Biochemist: The target is the C-terminal knotted domain of ketol-acid reductoisomerase from Pyrococcus abyssi: TFKDETESDLIGEQLVLVGGLIELIKKGFEVLVELGYPPELAYFEACNEAKLIMDLIYERGFTGMLKAVSDTAKYGGLTVGPKVIDDHVKENMKKFAERVRSGEFAKEWISKADKASEVLEELMKPIEEHEIEKVGRFIRKMSGLE

Our first template is a 78-residue minibinder: SYEMEILIRIARAAYERAQRVERYIREDGDDPRFLPRLLDYLRFVLNFSAKYKNEGEIGELLRSMEAMRDEVLARLAQ

The predicted pose of the binder on its target:
């Protein structure tokens, strides 16, 4: 139905496409930098390489992507991944999906409609000021994308 | 220099990953359908490092990636 399509679009973008991916990439970058790796290398590993992995998944599925990576990457990814993105994360995903289905998210967002620009500007500031964005601009300039 | 050192590390990592993907394609029946995505990846990394293509180790890595790009292009033309 139209309701089902609208709900699934919101849920998908919040949990995975806009919300989840930003947070996963950002936190991966943060960990690498905190461990002492150069920020440019951290950006390449946590952000740029994600595109290659997603392209492989898109064309060949999870199994095809796994066949295209090293045995060490396979083992590490398959054993560590479920521990990092664990059942607690899934429980959170269910909680926020229900907020969409119940209308609670829509009610919250509508309540902010008269100040939407100010609210979004404040929410975007931590992303805009994050080291990952400065490093990303450098990488994109070096590659000719900007 | 610092910039050169970082580019070498990125280029080496990128080349190794491209080699693994290319090997997988050959071993999985040599299906050309992923080659456009591998081409996009190689072009991005080559553009990223282009101004250093004639300098030392980074130049050798870039030439290796250029050879892979050209081979992918030749296969796509088939």
């Amino acid at each position: 139905t139209f309701k089902d399509e609208t709900e699934s679009d919101l849920i998908g973008e919040q949990l995975v496409l806009v919300g989840g991916l930003i947070e996963l990439i950002k936190k991966g970058f943060e960990v690498l930098v905190e461990l002492g790796y150069p920020p440019e290398l951290a950006y390449f590993e946590a952000c740029n390489e994600a595109k290659l992995i997603m392209d492989l998944i898109y064309e060949r599925g999870f199994t095809g992507m796994l066949k295209a990576v090293s045995d060490t990457a396979k083992y590490g990814g398959l054993t560590v991944g479920p521990k990092v993105i664990d059942d607690h994360v899934k429980e959170n995903m269910k909680k926020f999906a229900e907020r969409v289905r119940s209308g609670e998210f829509a009610k919250e967002w509508i309540s902010k409609a008269d100040k939407a620009s100010e609210v979004l500007e404040e929410l975007m500031k931590p992303i805009e000021e994050h080291e990952i964005e400065k490093v990303g601009r450098f990488i994109r300039k070096m590659s000719g994308l900007e | 220099s610092y910039e050169m050192e970082i580019l070498i590390r990125i280029a080496r990592a990128a080349y190794e990953r491209a080699q693994r993907v290319e090997r997988y394609i050959r071993e999985d029946g040599d299906d050309p359908r992923f080659l456009p995505r591998l081409l996009d990846y190689l072009r991005f990394v080559l553009n990223f490092s282009a101004k250093y293509k004639n300098e030392g180790e980074i130049g050798e890595l870039l030439r290796s990636m250029e050879a892979m790009r050209d081979e992918v292009l030749a296969r796509l033309a088939q």

What does the site look like?

Structural biologist: It is mostly helical. The target offers hydrophobic side chains, including F44, L52, L56, I139 and M142, among charged ones such as E49, K51, D55, E59 and R60. Two binder helices lie across them. All structures and outcomes here are computed predictions, and real binding may differ.

Biochemist: Is the R37I variant a stronger or weaker binder than the template?

Structural biologist: Neither; it is predicted to be about on par. Binder R37, on helix 2, rests against target D55 and forms a salt bridge with E59. Isoleucine cannot pair charges, but its placement is uncertain, so contacts don't explain the tolerance. The template stays.

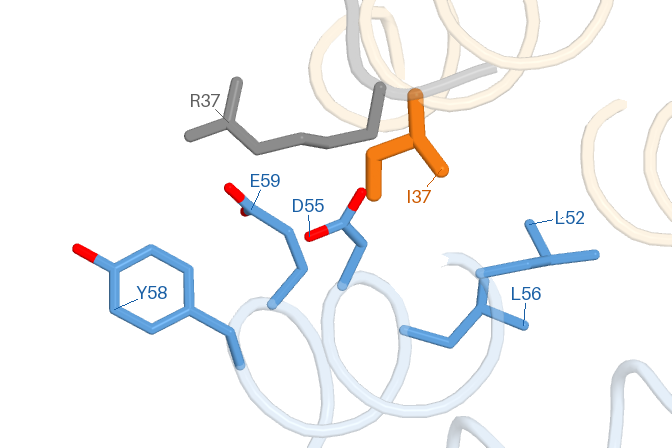
R37I near target D55 and E59, with the old side chain gray, the new one orange and target residues blue. These views use one predicted model apiece and draw its polar contacts as dashes; the description keeps to bonds found in a majority of the models.

Biochemist: Does F34L leave binding intact?

Structural biologist: Yes, predicted binding is essentially untouched. On helix 2, the phenylalanine covers target L52, D55, L56 and E59, while leucine meets E59 and R60. Binder D31 gains a salt bridge to target R60, which may offset the lost packing. We keep the template.

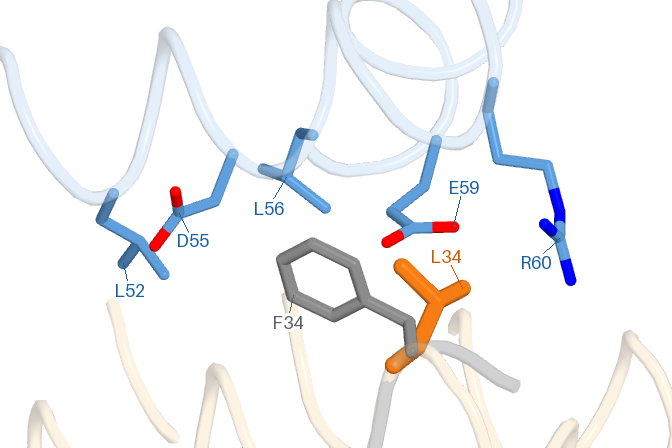
F34L beside target L52, D55, L56, E59 and R60.

Biochemist: Could D40E weaken the interaction with the target?

Structural biologist: Unlikely; it is expected to strengthen it. Binder D40, on helix 2, has no stable partner. Glutamate, one carbon longer, reaches target K51 for a salt bridge, which apparently outweighs the nearby negative charge of target D55. D40E enters the template.

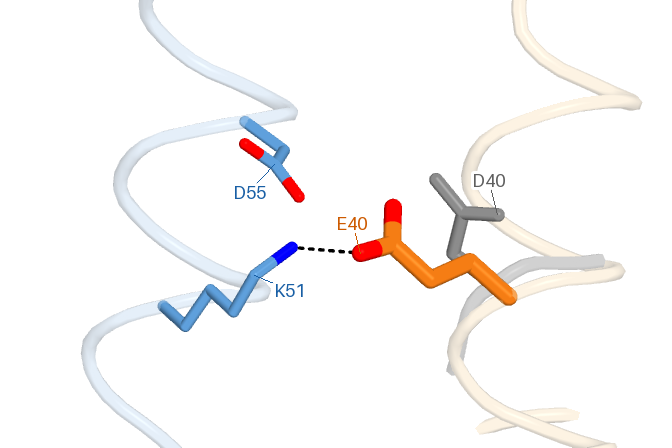
D40E with target K51 and D55.

Biochemist: Does the variant with A14G, R37I and E40R bind more tightly than the template?

Structural biologist: No, modelled binding is weaker, so the template stands. None of the new residues can be placed reliably. Arginine at 40 would face target K51 with a like charge, and glycine may loosen helix 1 where alanine grazes target F44. Either could contribute, but neither is isolated.

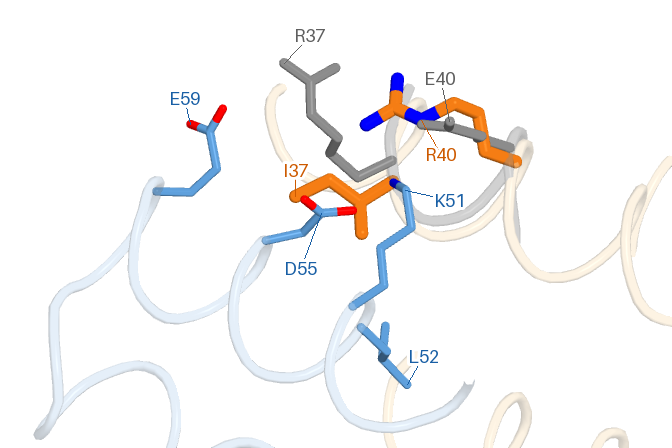
R37I and E40R near target K51, L52, D55 and E59.

Biochemist: Does F34I favor or disfavor binding?

Structural biologist: It disfavors binding in the prediction and is set aside. Isoleucine keeps target L56 and E59 but loses L52 and D55. Helix 1 gains some packing, while binder Y2 loses its hydrogen bond to target E40. Leucine is tolerated here, so shape may matter more than size: β-branched isoleucine suits helices less well and brings no new bridge to target R60.

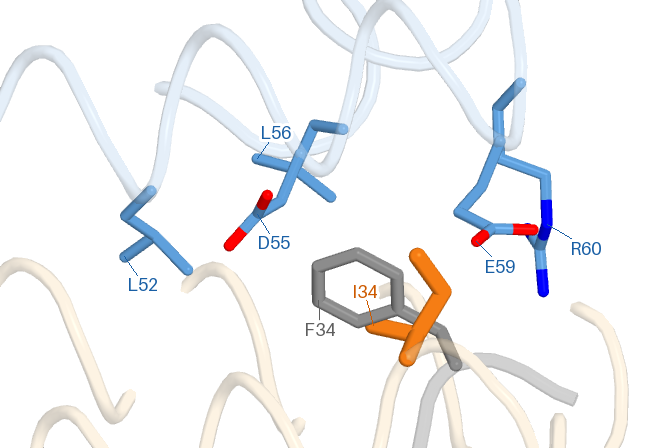
F34I beside target L52, D55, L56, E59 and R60.

Biochemist: In what direction, if any, would R20D with F34L move binding?

Structural biologist: Slightly upward, as computed, and both join the template. On helix 1, arginine touches target S70, whereas aspartate touches V69 too and hydrogen-bonds to the S70 backbone. Binder L34 again shifts toward target R60, and binder D31 again bridges to it. F34L alone is neutral on the starting template, which hints at a role for R20D without proving it.

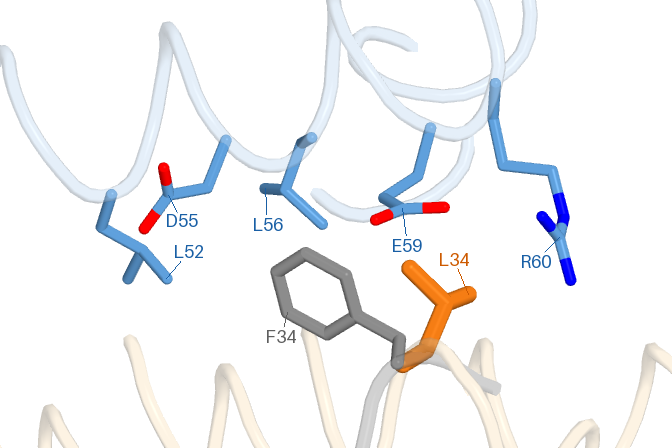
F34L among target L52, D55, L56, E59 and R60.

Biochemist: Is the variant with E5R and D28E stronger or weaker?

Structural biologist: Neither, by prediction, so the template stays. Binder position 5 has no lasting target contact with either charge. At 28, also on helix 1, the salt bridge to target R60 fades to a glancing touch. Binder D20 loses its hydrogen bond, while binder F48 gains one, backbone to backbone, with target M142, perhaps compensating.

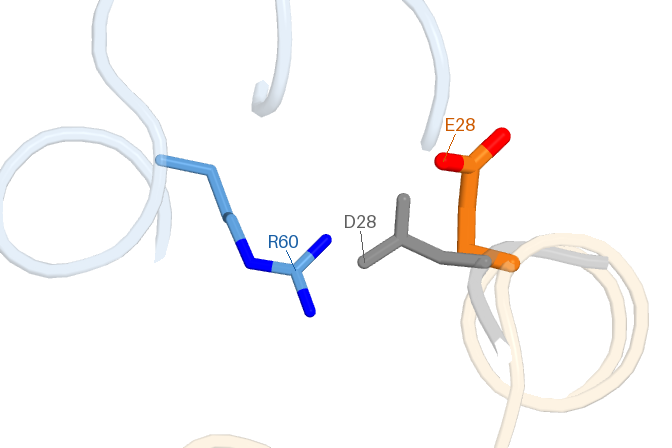
D28E next to target R60.

Biochemist: Do I8R, R9M and R37I together leave binding intact?

Structural biologist: Yes, and they are predicted to improve it, so all are carried forward. On helix 1, position 8 has no steady partner before or after, and methionine replaces arginine against target L41, plausibly a better hydrophobic match. Binder I37 lies against target D55 and E59 without arginine's salt bridges. Binder Y41 also gains target F44, and binder K51 gains target M142. No single change can take the credit.

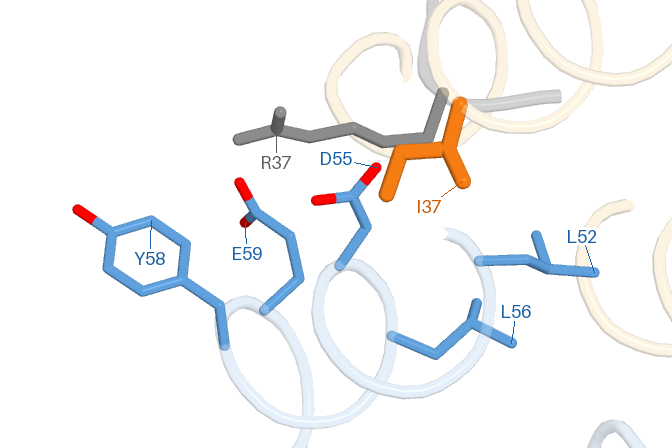
R37I near target L52, D55, L56, Y58 and E59.

Biochemist: Could M9V with V21W weaken the interaction?

Structural biologist: Yes, the predicted loss is large, and we keep the template. Binder V21, on helix 1, only brushes target L52, L56 and A68, yet tryptophan may be too bulky for that space. Valine at 9 may also fall short of target L41. Neither new residue has a dependable position, so both ideas are inference.

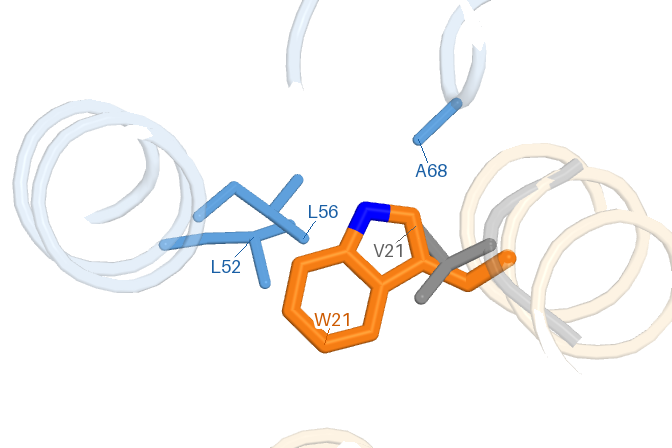
V21W facing target L52, L56 and A68.

Biochemist: Does the Y24F variant bind more tightly?

Structural biologist: No, computed binding is essentially unchanged, and the template stays. This helix 1 ring loses target G64 but still lies on K67 and A68, suggesting that the hydroxyl adds little.

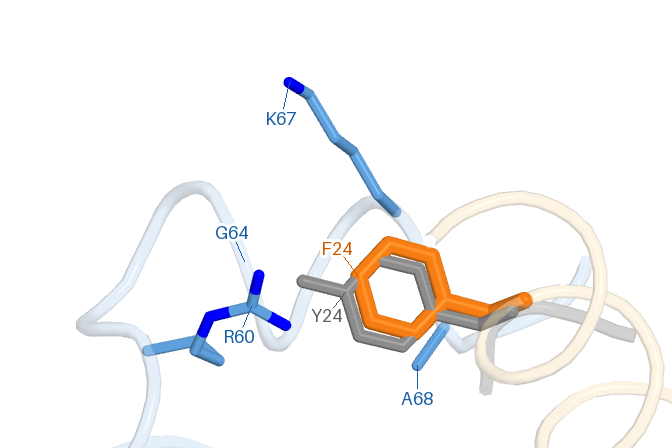
Y24F with target R60, G64, K67 and A68.

Biochemist: Does D20S favor or disfavor binding?

Structural biologist: It is expected to do neither, so D20 remains. Serine keeps target V69 but loses the packing and hydrogen bond with S70. A new backbone hydrogen bond between binder V21 and target A68 may make up the difference.

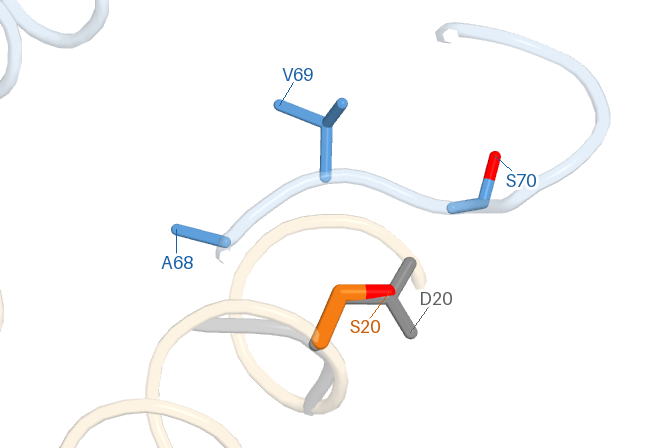
D20S beside target A68, V69 and S70.

Biochemist: Which way, if any, would Y24W, D28S and F48I move binding?

Structural biologist: Downward in the prediction, so none is kept. Tryptophan adds a contact with target R60, but serine gives up the salt bridge to it. On helix 2, isoleucine holds target M142 and trades I139 for S143. Losing that hydrophobic contact may matter, though the changes aren't separated.

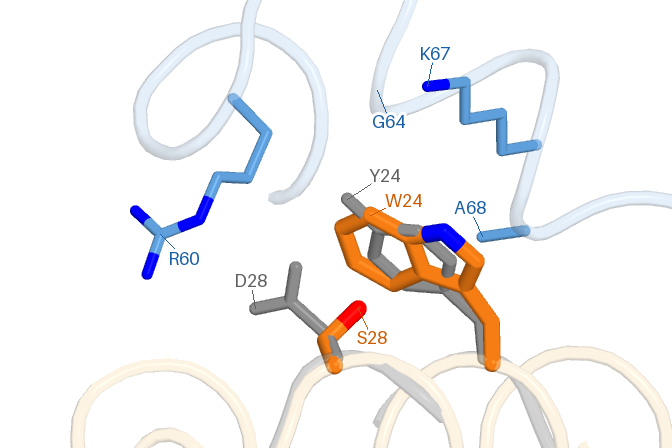
Y24W and D28S near target R60, G64, K67 and A68.

Biochemist: Is the D28Q variant stronger or weaker than the template?

Structural biologist: Slightly stronger, as modelled, and it becomes the template. Glutamine only skims target R60, where aspartate makes a salt bridge, and binder R33 gains contact with target E59. That contact also appears in variants that don't improve, so the gain has no clear explanation.

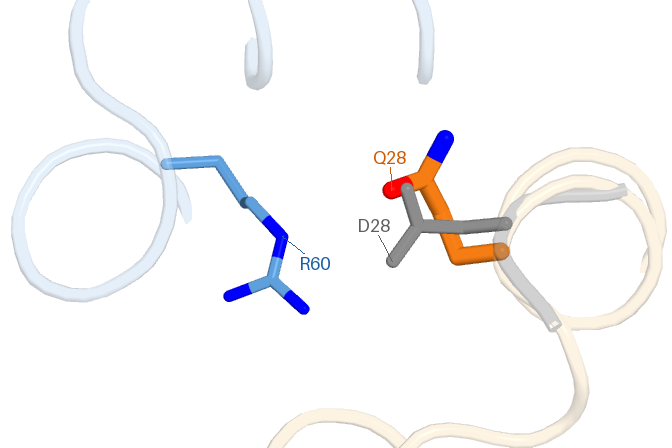
D28Q next to target R60.

Biochemist: Do I6V, D20S and R33K leave binding intact?

Structural biologist: Yes, it is predicted to be essentially untouched, and the template stands. Valine on helix 1 keeps target P38 but loses E40. Serine hydrogen-bonds to the target backbone at A68, V69 and S70. Lysine in the binder's loop touches target E59 without arginine's salt bridge. The gains and losses may cancel.

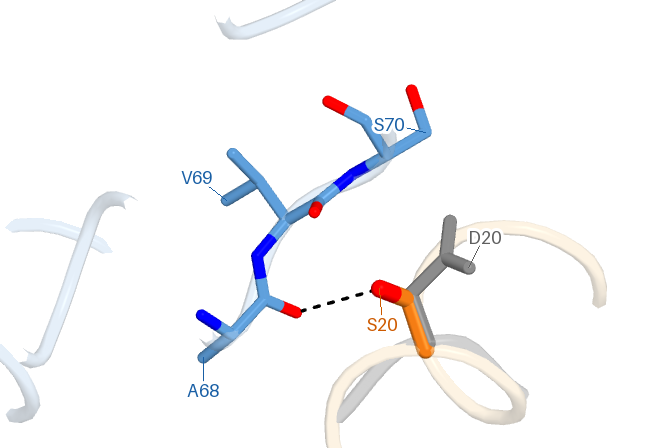
D20S with target A68, V69 and S70.

Biochemist: Could F48L with K51Y weaken the interaction?

Structural biologist: Unlikely; it is expected to stay similar. Leucine keeps target M142 but loses I139, while tyrosine, in a binder loop, takes over lysine's contact with M142. Binder D20 regains its hydrogen bond to target S70, possibly compensating. Neither change is kept.

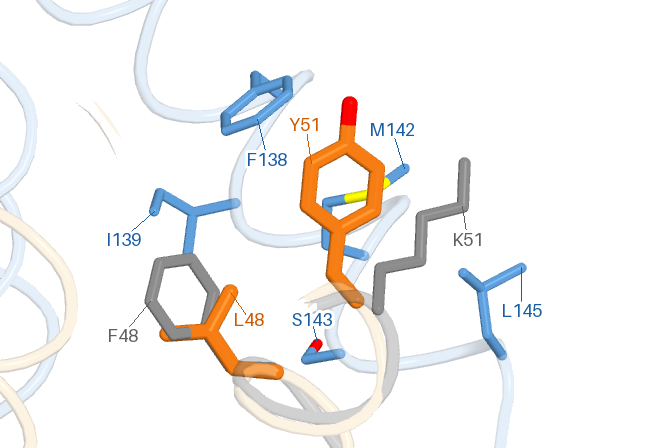
F48L and K51Y near target I139, M142 and S143.

Biochemist: Which design ranks best overall?

Structural biologist: The one carrying I8R, R9M, R20D, D28Q, F34L, R37I and D40E: SYEMEILRMIARAAYERAQDVERYIREQGDDPRLLPILLEYLRFVLNFSAKYKNEGEIGELLRSMEAMRDEVLARLAQ

Its predicted binding is far better than the starting design's, with moderate confidence in the interface.

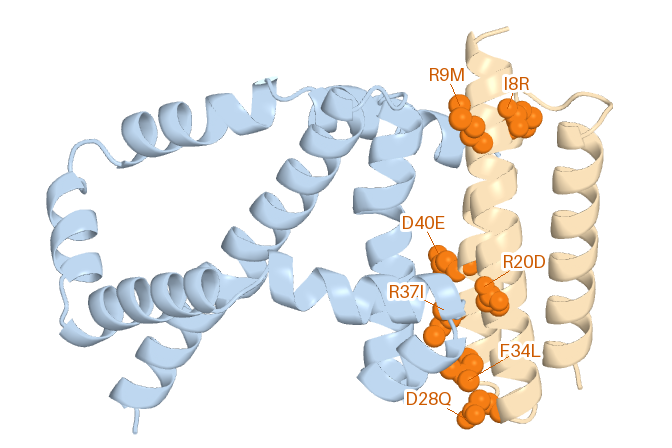
The final complex, with the target pale blue, the binder pale orange and side chains that differ from the start as orange spheres.

Biochemist: What does this target want from a binder?

Structural biologist: The predictions favor hydrophobic packing edged with polar partners. Binder M9 and I10 cover target L41, binder Y41 and F44 meet target F44, and binder F48 lies on target I139 and M142. Binder R17 pairs with target E49. Of these, only positions 9 and 48 are varied, so the others' roles rest on structure alone.

The clearest preference is glutamate at binder position 40, long enough to reach target K51. Position 34 accepts leucine or phenylalanine, 24 tyrosine or phenylalanine, and 20 a small polar residue beside the target's loop. Salt bridges from 28 and 37 appear dispensable, with glutamine slightly preferred at 28.

The predictions argue against isoleucine at 34. They also disfavor glycine at 14 with arginine at 40 and isoleucine at 37, the combination of Y24W, D28S and F48I, and above all bulky tryptophan at 21 paired with valine at 9.